The target was a restriction endonuclease from a Marine Group I thaumarchaeote, possibly just one domain of it.

Target sequence: MKEEQLFDPMIAYLEKEGYSILEQHRGHEHGTDIVATKDGHKFLLELKGDPSDIAWFGALIYQIMKNIDGTSSDKYILVVSENYRKYAARCRFPLQKLSIMVYIVNENGVELFF

Starting binder: MSVEEMSSAERKRALRRLLDELDEIIKESGRRAGENERIRRQLRRIARVMAGDREQADEFFEALLEGVRVEVRQ

All the structures and binding effects described here came from computer prediction, not laboratory measurement.

## Round 1: Ala63

The first swap was Ala63 to Val, in the binder's third helix, where alanine touched the target's Ile54. Predicted affinity rose sharply. Valine kept that contact and reached the target's Cys91, probably filling spare hydrophobic space, while the binder's Glu59 gained a salt bridge to target Arg90. This became the parent sequence.

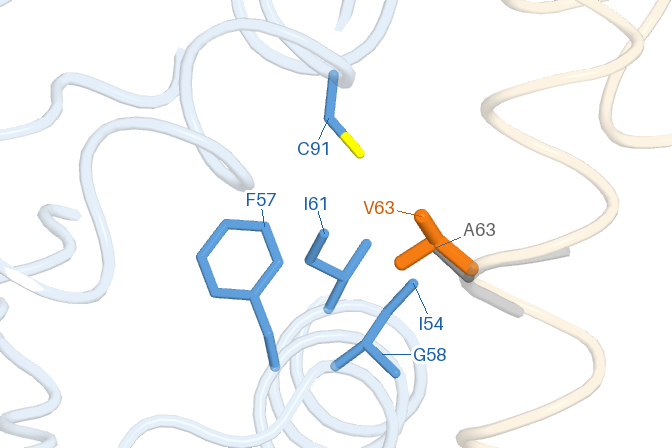
Ala63 to Val near target Ile54 and Cys91, with the old side chain gray, the new one orange and target residues blue. These views use one predicted model apiece and draw its polar contacts as dashes; a bond that most other predictions lack is treated as absent in the text.

## Round 2: Arg11 and Val63

Next came Arg11 to Gly and Val63 to Ala. The first-helix arginine lay against the target's Lys97 despite their like charges, and the valine met its Ile54 and Cys91. The result was a large predicted loss. Glycine held no lasting contact, and alanine gave up Cys91. Undoing the first round could explain this, leaving glycine's share unknown.

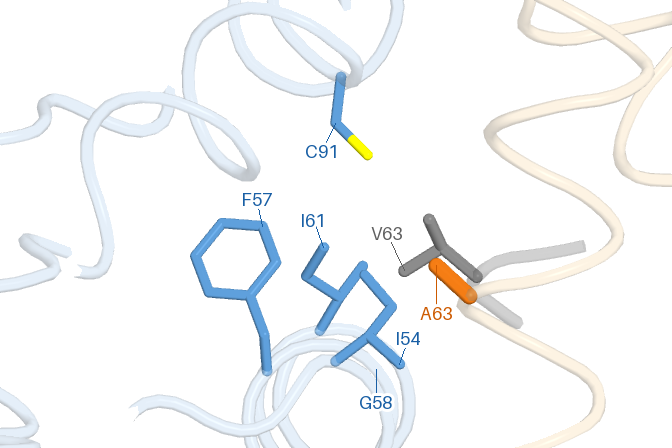
Val63 to Ala beside target Ile54 and Cys91.

## Round 3: Arg16 and Phe60

This round paired Arg16 to Gln with Phe60 to Tyr. Arginine hydrogen-bonded to the target backbone at Lys66 and Ile68, while phenylalanine sat among target Ile61, Cys91 and Pro94. Predicted affinity fell steeply, and the binder could not be placed reliably. Glutamine may have been too short, or tyrosine's hydroxyl unwelcome in a greasy site.

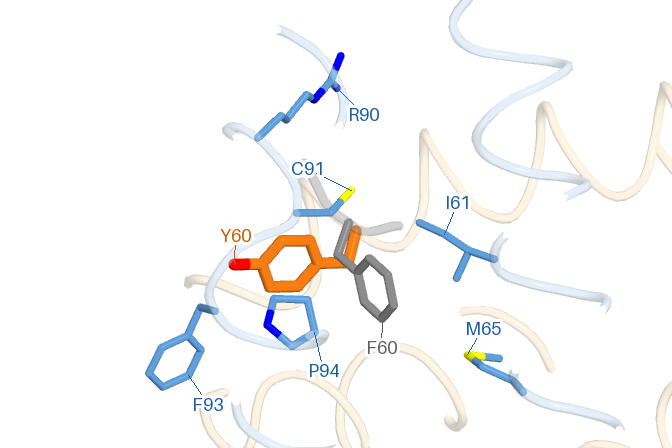
Phe60 to Tyr among target Ile61, Cys91 and Pro94.

## Round 4: Glu59

Glu59 to Ser replaced the third-helix residue that formed a salt bridge with target Arg90. Predicted affinity held roughly steady, and the parent sequence stayed. Serine still touched Arg90, so the charge pair apparently added little, as is common where water competes.

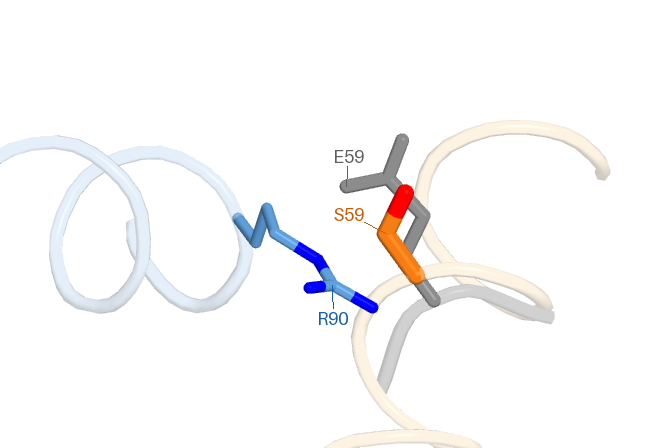
Glu59 to Ser next to target Arg90.

## Round 5: Ala51 and Gly67

Two small binder residues grew, Ala51 to Tyr and Gly67 to Leu. The alanine, in the second helix, grazed target Phe93, and the glycine, in the third, skimmed target Ala55, Gly58 and Ala59. A large predicted loss followed, with no trustworthy model of the complex. Either larger side chain might have held the surfaces apart.

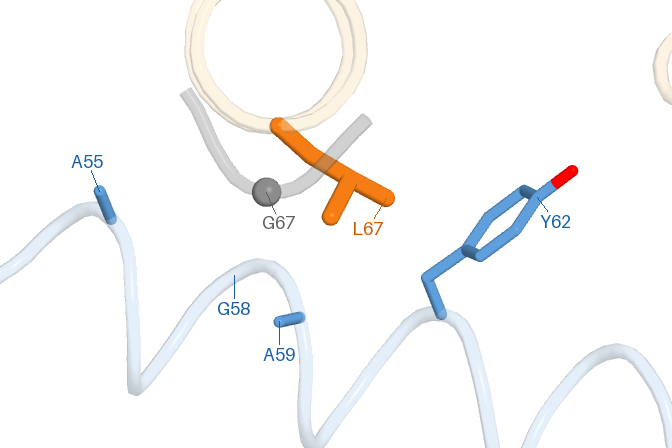
Gly67 to Leu facing target Ala55, Gly58 and Ala59.

## Round 6: Leu19 and Met50

The binder's swaps here were Leu19 to Ala and Met50 to Glu. Leucine rested on target Tyr62 and Met65, and methionine on target Pro94, Lys97 and Leu98. Predicted affinity dropped heavily, and the binder's placement became uncertain. Shrinking one hydrophobic anchor and charging another could each have been costly.

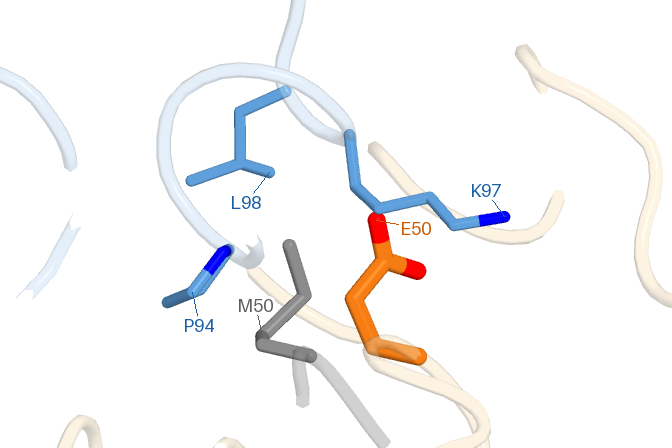
Met50 to Glu by target Pro94, Lys97 and Leu98.

## Round 7: Gly67

Gly67 to Leu was now tried alone, at the spot just brushing target Ala55, Gly58 and Ala59. The predicted loss was large, again without a dependable binding arrangement. Leucine was therefore enough to account for round 5, probably because the helices approached too closely to admit it.

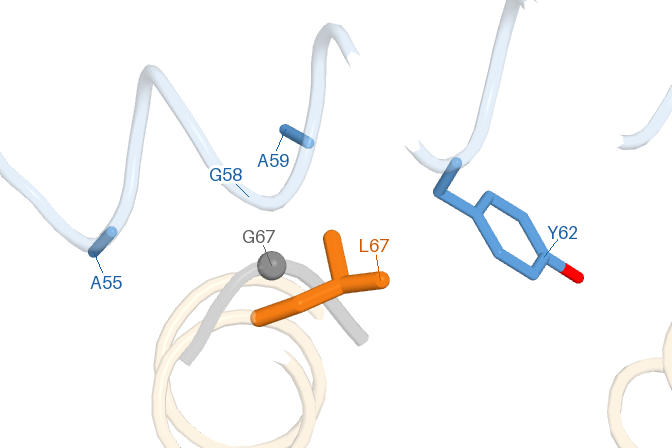
Gly67 to Leu opposite target Ala55, Gly58, Ala59 and Tyr62.

## Round 8: Met50 and Glu66

Met50 to Val came with Glu66 to Gln. The binder's methionine touched target Pro94, Lys97 and Leu98, and its glutamate touched target Ile54 and Ala55. Together they gave a clear predicted gain and entered the parent sequence. Valine retained Pro94 and Leu98, and glutamine retained Ala55. Both touched less than before, so a neater fit or the removal of charge near a nonpolar patch may have mattered, though neither swap was isolated.

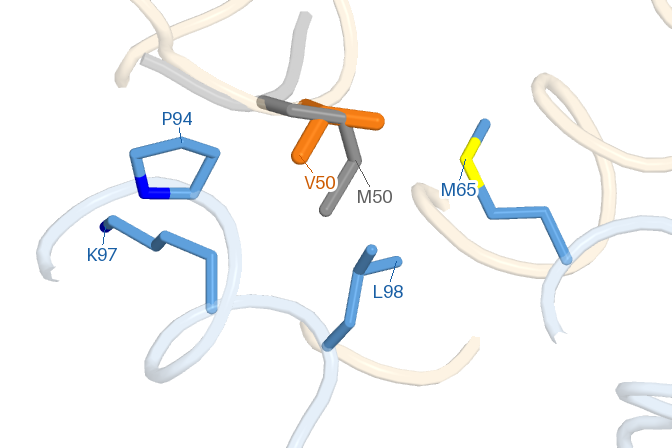
Met50 to Val near target Pro94, Lys97 and Leu98.

## Round 9: Leu64

Leu64 to Met altered a third-helix residue leaning on target Met65. Predicted affinity fell a long way. Methionine additionally reached target Ile61 and Tyr62, but the binder's Val68 lost Tyr62. The longer, more flexible chain may have disturbed its neighbours' fit.

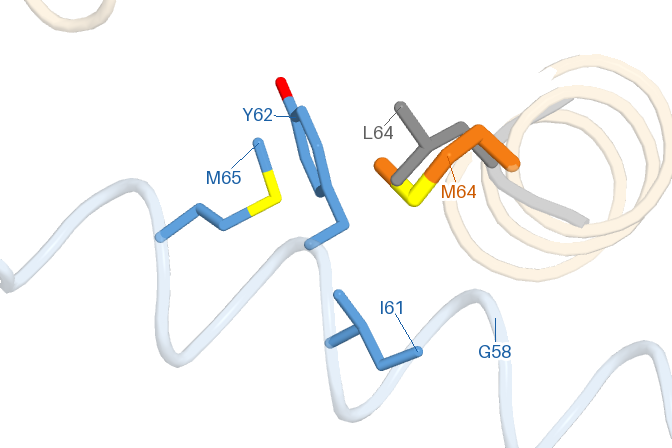
Leu64 to Met among target Ile61, Tyr62 and Met65.

## Round 10: Lys12

In the first helix, Lys12 to Arg replaced a residue that scarcely reached target Gly70. Predicted affinity was essentially unchanged, and the swap was set aside. Arginine settled against Gly70, but that loop contact evidently offered little.

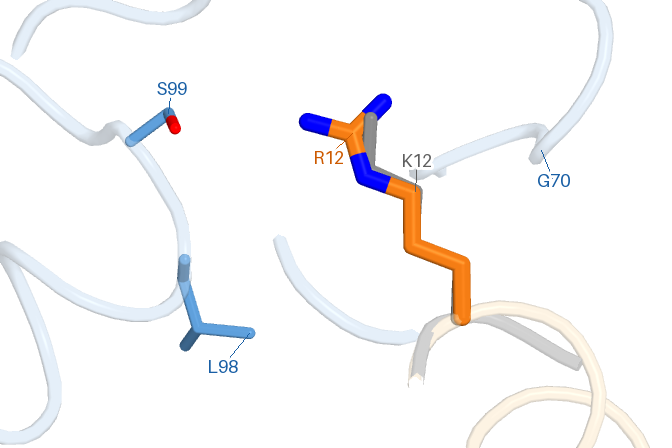
Lys12 to Arg near target Gly70, Leu98 and Ser99.

## Round 11: Leu19 and Val50

Leu19 to Val accompanied Val50 to Ile. The binder's leucine contacted target Tyr62 and Met65, and its valine contacted target Pro94 and Leu98. The pair brought a plain predicted loss. Val19 traded Tyr62 for target Lys66, Ile50 added target Lys97, and the binder's Leu15 and Phe60 left Met65. Weaker coverage of Tyr62 and Met65 was a plausible cause, without singling out either swap.

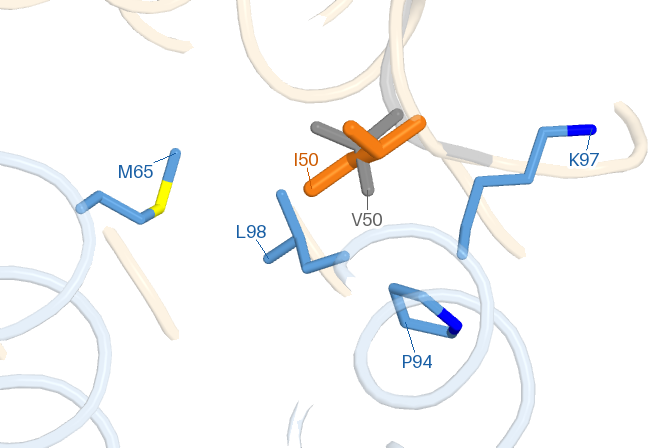
Val50 to Ile beside target Pro94, Lys97 and Leu98.

## Round 12: Val68

Val68 to Trp enlarged a third-helix residue touching target Tyr62. Predicted affinity clearly fell. Tryptophan still met Tyr62, and the binder's Ile46 gained target Met65, so the contacts did not explain the decline.

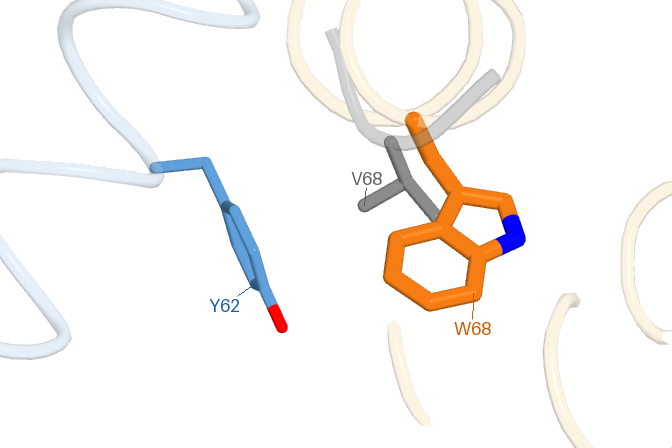
Val68 to Trp against target Tyr62.

## Round 13: Val70

Further along that helix, Val70 to Leu changed a residue lying over target Ala55, Trp56 and Ala59. There was no appreciable predicted gain or loss, and valine stayed. Leucine kept Ala55 and Trp56 but released Ala59, suggesting that this site tolerated either hydrophobic shape.

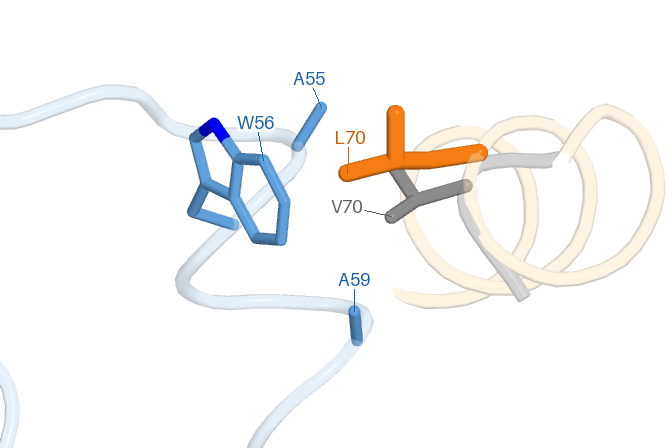
Val70 to Leu over target Ala55, Trp56 and Ala59.

## Round 14: Ser8 and Lys12

Ser8 to Val was combined with Lys12 to Arg in the first helix. Serine had no regular partner, and lysine only grazed target Gly70. Predicted affinity rose distinctly, and both joined the parent sequence.

Valine met target Leu98 and Ser99. Arginine now lay against target Ile68, Tyr76 and Leu98 and hydrogen-bonded to the backbone of Asp74 and Leu98. Since arginine alone had made no difference, valine seemed necessary, perhaps seating the helix so that arginine could reach these partners. Valine was never tried alone.

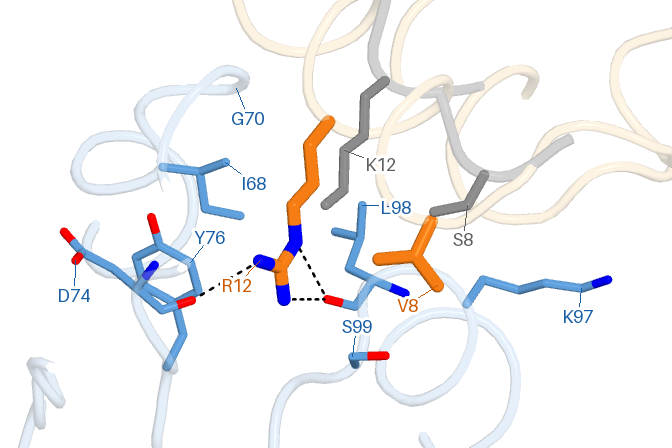
Ser8 to Val and Lys12 to Arg near target Ile68, Asp74, Tyr76, Leu98 and Ser99.

## Round 15: Leu15 and Val50

The binder next took Leu15 to Phe and Val50 to Ile. Leucine bridged target Met65 and Leu98, while valine touched target Pro94 and Leu98. A large predicted loss resulted. Phenylalanine added target Ile68 and isoleucine kept valine's partners, but the binder's Val8, Arg16 and Leu22 each lost a contact. Extra bulk from either swap may have shifted the first helix.

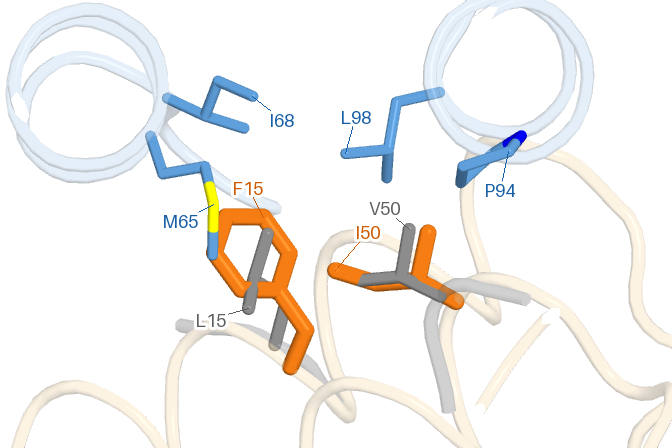
Leu15 to Phe and Val50 to Ile around target Met65, Ile68, Pro94 and Leu98.

## Round 16: Arg54 and Phe60

Arg54 to Glu was paired with Phe60 to Ala in the third helix. Arginine had no persistent target partner, whereas phenylalanine nestled against target Ile61 and Pro94. Predicted affinity plunged, and no convincing complex emerged. Removing the ring probably left a hydrophobic cavity, although the charge reversal could also have contributed.

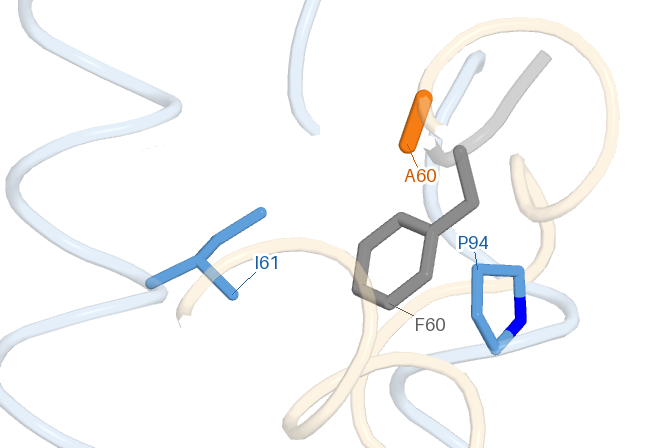
Phe60 to Ala near target Ile61 and Pro94, with the variant laid onto the earlier design's pose.

## Round 17: Ala51 and Asp53

Ala51 to Gly came with Asp53 to Glu in the binder's adjoining loop. Alanine lightly touched target Phe93, Pro94 and Lys97, and aspartate grazed Phe93. The predicted loss was large. Glycine only brushed Phe93, and glutamate had no stable contact. Such marginal contacts explained little, so the swaps may instead have unsettled the binder's own helix and turn.

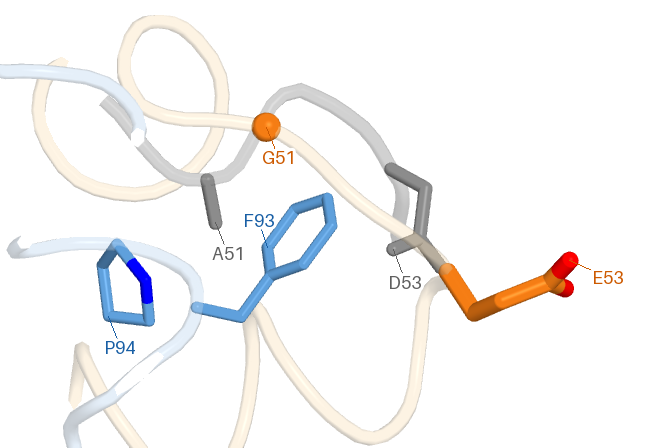
Ala51 to Gly and Asp53 to Glu near target Phe93 and Pro94.

## Round 18: Gly67

Gly67 to Phe placed a ring where the binder had skimmed target Ala55, Gly58 and Ala59. Predicted affinity fell sharply. The ring contacted target Gly58, Ala59 and Tyr62, and the binder's Asp23 gained polar bonds, but its Leu22 and Leu64 lost target Tyr62 and Met65, respectively. As with leucine, bulk probably wedged the helices apart.

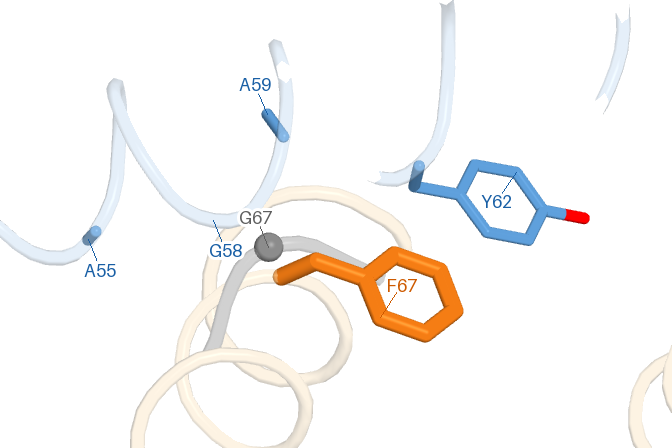
Gly67 to Phe against target Gly58, Ala59 and Tyr62.

## What the target wanted

The best design came from round 14 and carried Val8, Arg12, Val50, Val63 and Gln66. It had a confidently modelled interface and a large predicted gain over the start.

Final binder: MSVEEMSVAERRRALRRLLDELDEIIKESGRRAGENERIRRQLRRIARVVAGDREQADEFFEVLLQGVRVEVRQ

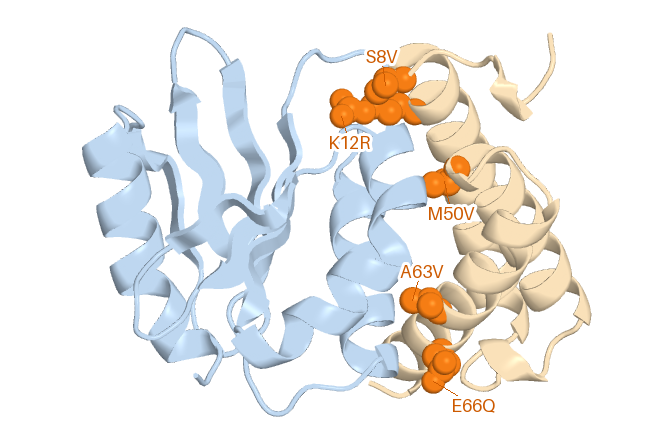
The final complex, with the target pale blue, the binder pale orange and side chains differing from the start as orange spheres.

The predictions favored closely fitted hydrophobic side chains along the target helix running from Ile54 to Lys66. On the binder, that meant Val63 against Ile54 and Cys91, Phe60 between Ile61 and Pro94, and Leu15, Leu19, Leu22, Leu64 and Val68 covering Tyr62 and Met65. Binder position 70 accepted valine or leucine, while position 67 did best as glycine.

Around the target's Leu98, the models favored compact valines at binder positions 8 and 50, each introduced alongside another swap. Binder Arg12 and Arg16 supplied long side chains that hydrogen-bonded to the target backbone, whereas the Glu59 salt bridge appeared dispensable.

The predictions argued against bulk at binder position 67, methionine at 64 and tryptophan at 68. Less certainly, because the swaps came in pairs, they discouraged replacing Phe60, shortening Leu19, enlarging Leu15, putting glutamate or isoleucine at 50, and altering the turn at 51 and 53. Added contacts often accompanied a predicted loss, so the better guide was a side chain that fitted without displacing its neighbours.